Side-chain changes in an antibody Fv modelled against PqqD

The binder covers a surface of loops, strand and adjoining helices on PqqD, the pyrroloquinoline quinone biosynthesis peptide chaperone from Pseudomonadota. All structures and effects described here are computational predictions, and none was measured.

Target: MKDKTRSRRRTVRLAAGHHLQRDPAGSGHLLISPTGSVQLNESAAAILALCDGTQTREEIVARIVRAKDDRLADDVRAFLDAARRRGWIVEG

Starting Fv: VH: QVQLVQSGAEVKKPGASVKVSCKASGYTFTKYAMHWVRQAPGQRPEWMGWILTKNGATKYSQKFQDRVNLTRDTSASTVFMELINLRFEDTAIYYCIRFQEIAPWGQGTLVTVSS VL: EIVLTQSPLSLPVTLGQPASISCRSSQDDPRWQVDKQLNWFQQRPGQSPRRLIYKVSNRDSGVPDRFSGSGSGTDFTLRISRVEAEDIGVYYCMQGQNYPLTFGQGTRLEIK

Binder residues are marked HC (heavy chain) or LC (light chain) and numbered sequentially along each chain; unmarked residues are the target's. Each mutant is built on and compared with the incumbent, the best design so far, which changes only where stated.

(1) HC A33Y with LC Q37I and LC Q97D is predicted to weaken binding. The original residues lie against Pro34, Val38 and Arg86, respectively, and LC Gln37 also hydrogen-bonds to the Ser37 backbone. Isoleucine cannot make that bond and tyrosine may crowd Pro34, but the mutant has no reliable pose to confirm either.

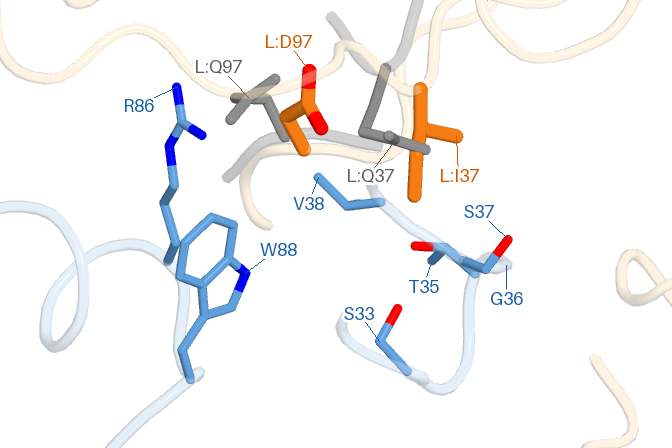
LC Q37I and LC Q97D near Ser37, Val38 and Arg86, with old side chains gray, new ones orange and target residues blue. Each close-up shows one of several predicted models, with close polar atoms joined by dashes; the text counts only contacts that most of the models share.

(2) With LC D29R, LC Q33N and LC L101N, predicted affinity decreases sharply. In the incumbent, LC Asp29 grazes Arg86, LC Gln33 hydrogen-bonds to it and rests on Val38, and LC Leu101 meets Thr35. The mutant cannot be placed with confidence; charge repulsion near Arg86 and lost nonpolar contact at Thr35 are possible causes.

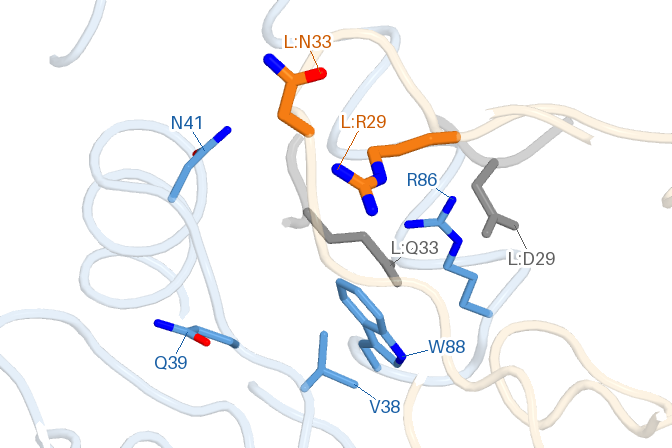
LC Q33N and LC D29R with Val38, Arg86 and Trp88.

(3) Computed binding goes down steeply for LC Y99K plus LC L101M. Both original side chains contact Thr35, and the CDR-L3 tyrosine also lies against Arg86 and Gly87. No dependable pose emerges, though lysine would plausibly suit an arginine neighbour less well than an aromatic ring does.

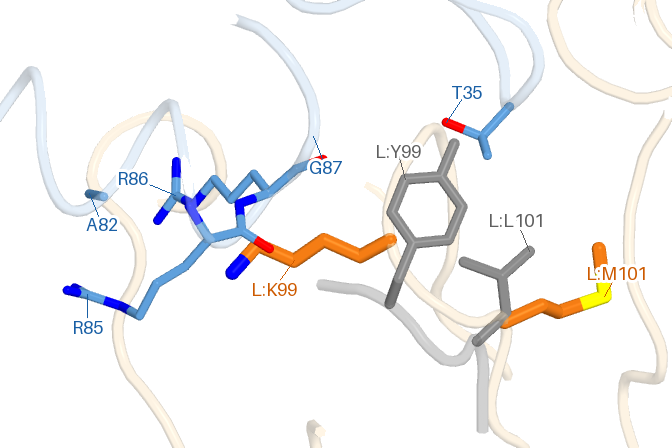
LC Y99K and LC L101M near Thr35 and Arg86, overlaid on the earlier design's pose.

(4) The mutant carrying HC W50L and LC D35S is inferior by the score. HC Trp50 had covered Pro34, while LC Asp35 had contacted Val38 and Gln39 and hydrogen-bonded to the Gln39 backbone. The smaller replacements may fall short of these partners, but their placement is uncertain.

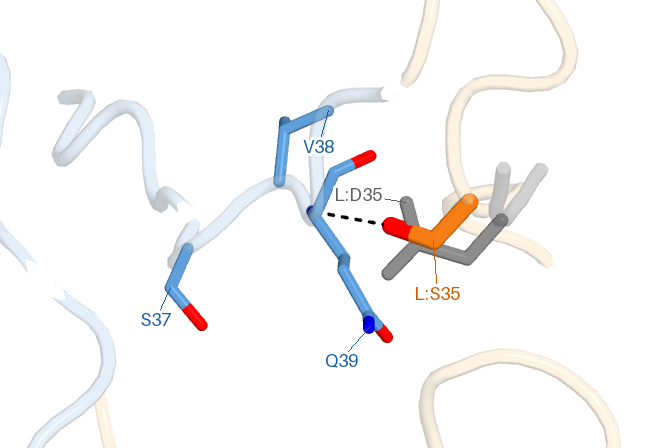
LC D35S beside Ser37, Val38 and Gln39.

(5) LC Q33I with LC G96V is predicted to strengthen binding, and this mutant becomes the incumbent. LC Ile33 in CDR-L1 gives up the glutamine's hydrogen bond to Arg86 and packs against Val38, Arg86 and Trp88. LC Val96 rests on Thr35, which glycine scarcely reached. The added nonpolar contact appears to outweigh the losses, which include the LC Gln37 bond to Ser37 and the LC Trp32 contact with Asp75. Neither change can be credited separately.

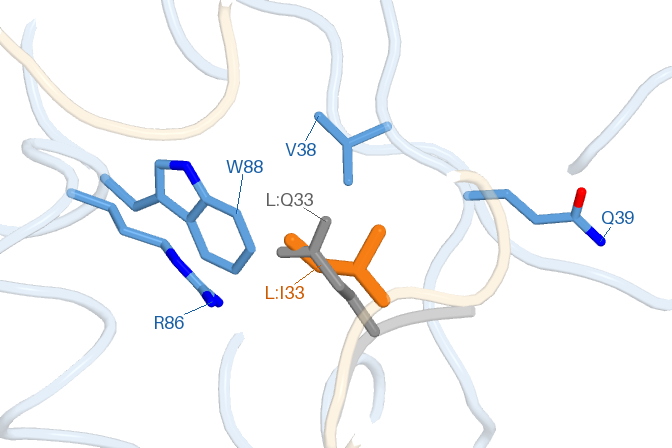
LC Q33I among Val38, Gln39, Arg86 and Trp88.

(6) Combining HC L52V, LC K55R and LC Y99K gives a large decrease in predicted affinity, with no trustworthy pose. The changes disturb three sites: HC Leu52 against Ala16, Gly17 and Pro34; LC Lys55, which hydrogen-bonds to both the backbone and side chain of Ser37; and LC Tyr99 against Thr35 and Arg86. The recurrence of LC Y99K casts suspicion on it without isolating it.

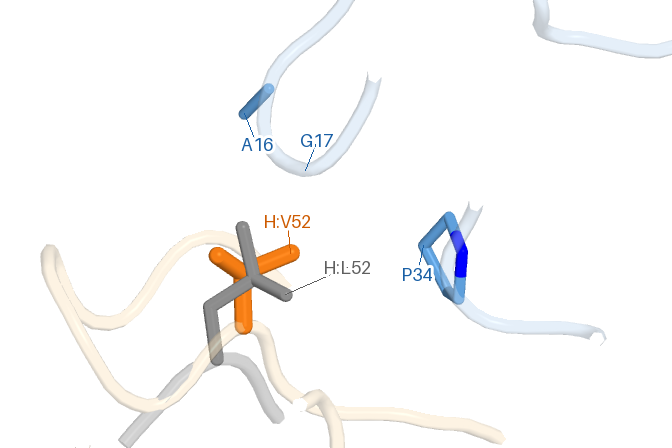
HC L52V beside Ala16, Gly17 and Pro34.

(7) For HC F99Y, LC D35N and LC N98K, computed binding goes down. HC Tyr99 reaches Thr35 better than phenylalanine did, but LC Asn35 bonds to Gln39 without the aspartate's packing or backbone hydrogen bond, and LC Lys98 loses the asparagine's bond to Arg86. Nearby, LC Val34 gains contact with Leu40 and the LC Gln97 backbone bonds to Arg86, while LC Ile33 leaves Arg86 and LC Val96 leaves Thr35. The losses seem to dominate.

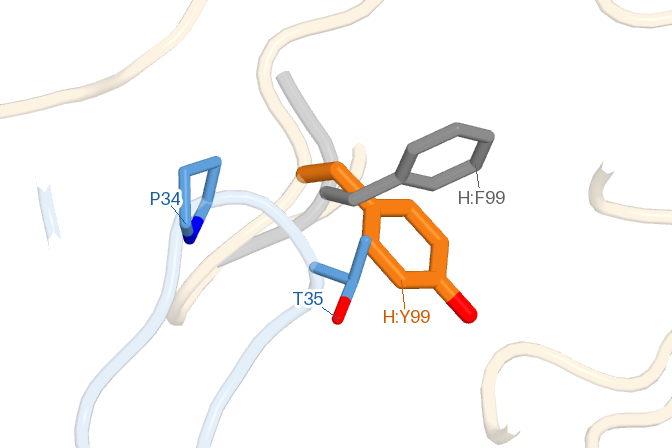
HC F99Y next to Pro34 and Thr35.

(8) HC L52N, LC R31K and LC D35N together are far inferior by the score. HC Asn52 only brushes Gly17, where leucine also covered Ala16 and Pro34. LC Lys31 keeps the positive charge but loses the incumbent's salt bridge to Asp75 and backbone bond to Asn41. LC Asn35 hardly reaches Gln39. Loosening at all three sites probably explains the drop.

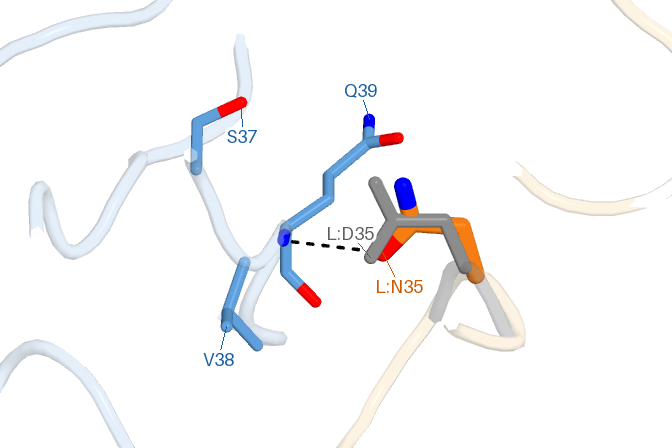
LC D35N with Ser37, Val38 and Gln39.

(9) Predicted affinity increases with HC F99L and LC N98G, making this the new incumbent. HC Leu99 in CDR-H3 settles against Thr35, which phenylalanine only grazed. LC Gly98 forfeits the hydrogen bond to Arg86, but the LC Gln97 backbone supplies one, and LC Val34 gains Leu40. Both gains also appeared in mutant 7, which lacked LC Asn98 too, so they do not guarantee improvement. Keeping LC Asp35 may be part of the difference.

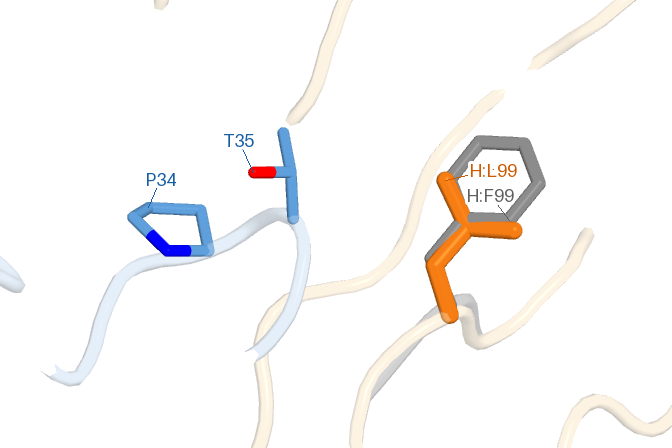
HC F99L next to Pro34 and Thr35.

(10) HC A57Y, LC W32Y and LC D35S are predicted to weaken binding greatly. The Fv adopts a different pose, in which HC Tyr57 contacts Ile32 and bonds to the Gly36 backbone; the alanine had merely skimmed Ala16. LC Tyr32 loses the tryptophan's packing on Phe79 and backbone bond to Asn41, and LC Ser35 has no stable partner in place of Gln39. The new heavy-chain contacts apparently cannot replace this CDR-L1 grip.

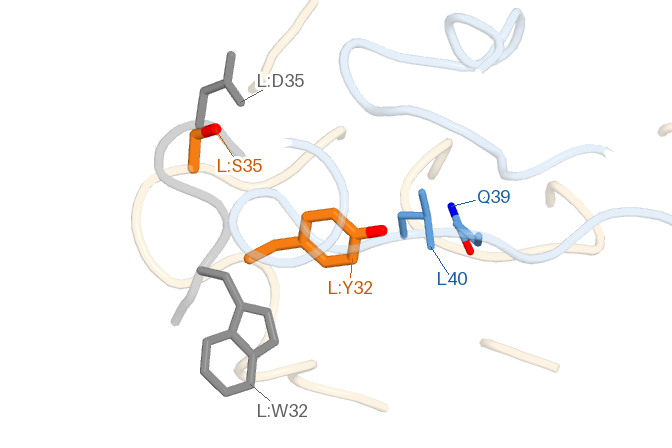
LC W32Y and LC D35S near Gln39 and Leu40, with the old binder overlaid on the new pose.

(11) The mutant with HC L52Y, HC N55D and LC G98K is superior by the score and takes over as incumbent. HC Tyr52 in CDR-H2 keeps Ala16 and Gly17 but drops Pro34. HC Asp55 just reaches Ala16, where asparagine had no lasting contact, and LC Lys98 stays as marginal to Arg86 as glycine was. Elsewhere, HC Gln100 gains packing on Ser33 and LC Lys55 on Ser37. Closer seating may help, but the changed residues' own contacts do not explain the gain.

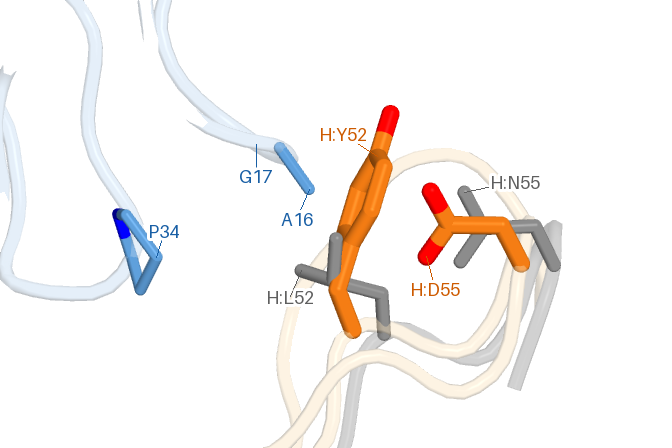
HC L52Y and HC N55D beside Ala16, Gly17 and Pro34.

(12) With HC A57G and LC D35N, computed binding goes down markedly. HC Gly57 loses only a faint contact with Ala16. LC Asn35 hydrogen-bonds to Gln39 but again lacks the aspartate's packing and backbone bond. This seems the likelier cause, since a carboxylate is a strong acceptor for a backbone NH, although glycine could also loosen CDR-H2.

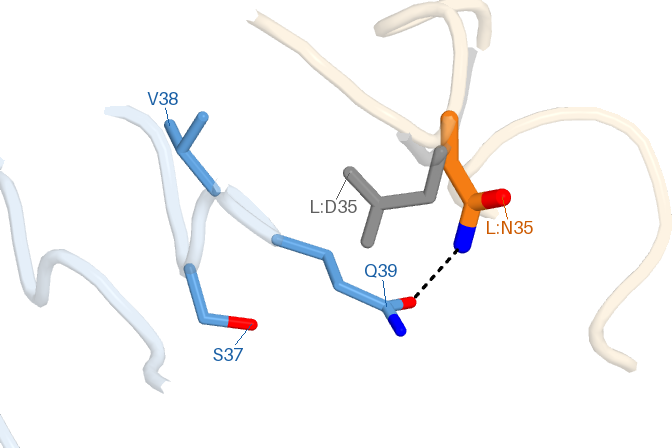
LC D35N against Ser37, Val38 and Gln39.

(13) HC L99I plus LC P30N decreases predicted affinity. HC Ile99, branched nearer the backbone, only skims the Thr35 loop that leucine packed against. LC Asn30 loses the proline's contact with Arg86, LC Trp32 leaves Arg86 and Trp88, and LC Val34 leaves Leu40. New bonds from LC Asp29 to Arg86 and from LC Arg31 to Asn41 and Asp75 do not compensate, suggesting that packing matters more here.

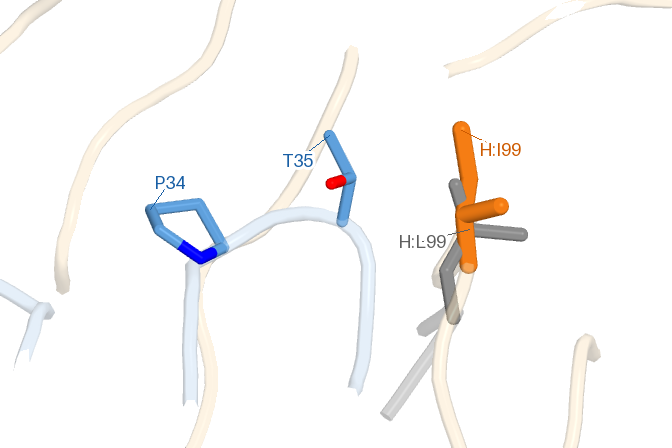
HC L99I next to Pro34 and Thr35.

(14) LC D35Q, LC K55L and LC Y99W are predicted to weaken binding severely. They alter the residues that hold Gln39, Ser37 and the Thr35–Arg86 pair, respectively. Leucine cannot reproduce the lysine's hydrogen bonds, and the other two replacements may be too large, but the pose is too uncertain to tell.

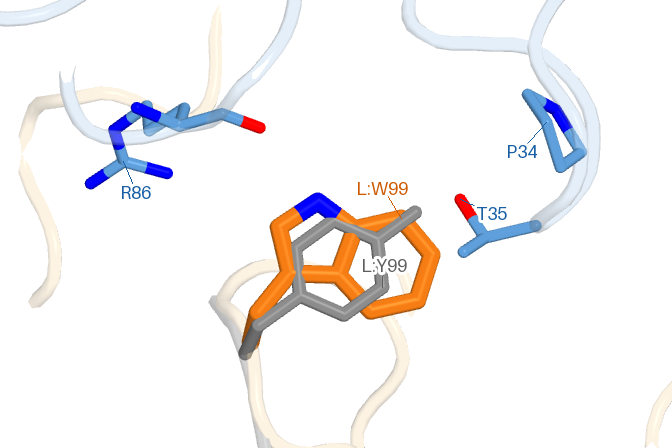
LC Y99W near Pro34, Thr35 and Arg86, overlaid on the earlier design's pose.

(15) LC R31L with LC D35T is much inferior by the score. LC Arg31 only grazes Asn41 in this incumbent, and leucine makes no steady contact. LC Thr35 bonds to Gln39 but loses the packing and backbone bond, which again points tentatively to the missing aspartate.

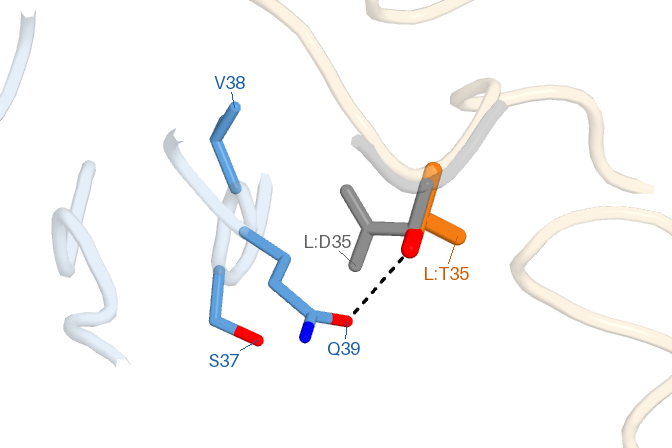
LC D35T beside Ser37, Val38 and Gln39.

Mutant 11 is the best design overall and is far superior to the start by the score, with a moderately confident predicted interface. It carries HC L52Y, HC N55D, HC F99L, LC Q33I, LC G96V and LC N98K.

Final Fv: VH: QVQLVQSGAEVKKPGASVKVSCKASGYTFTKYAMHWVRQAPGQRPEWMGWIYTKDGATKYSQKFQDRVNLTRDTSASTVFMELINLRFEDTAIYYCIRLQEIAPWGQGTLVTVSS VL: EIVLTQSPLSLPVTLGQPASISCRSSQDDPRWIVDKQLNWFQQRPGQSPRRLIYKVSNRDSGVPDRFSGSGSGTDFTLRISRVEAEDIGVYYCMQVQKYPLTFGQGTRLEIK

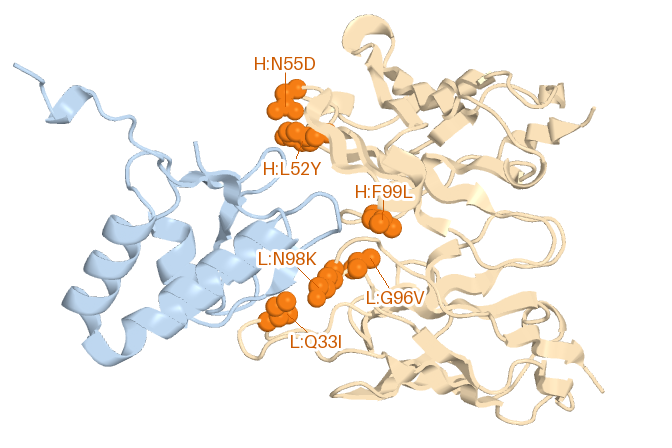
The final complex, with the target pale blue, the binder pale orange and side chains that differ from the start as orange spheres.

The predictions favor a CDR-L1 that combines backbone hydrogen bonds with nonpolar packing. LC Trp32 and LC Val34 pair with the backbones of Asn41 and Gln39, while LC Pro30, LC Trp32 and LC Ile33 together cover Val38, Phe79, Ala82, Arg86 and Trp88. LC Asp35 is best kept at the Gln39 backbone: every mutant replacing it fares worse, although it is never changed alone.

On the loop from Ser33 to Thr35, the predictions favor close-fitting, largely nonpolar side chains: HC Ala33 and HC Trp50 at Pro34, and HC Leu99, LC Val96, LC Tyr99 and LC Leu101 around Thr35. HC His35 and HC Gln100 bond to this loop's backbone, LC Lys55 bonds to Ser37, and a sizeable residue at HC 52 covers Ala16 and Gly17. Side-chain hydrogen bonds to Arg86 appear dispensable. With the caveat that all changes were tested in combination, the predictions argue against replacing LC Asp35, LC Tyr99 or LC Lys55, shrinking either tryptophan, or trading packing for extra polar bonds.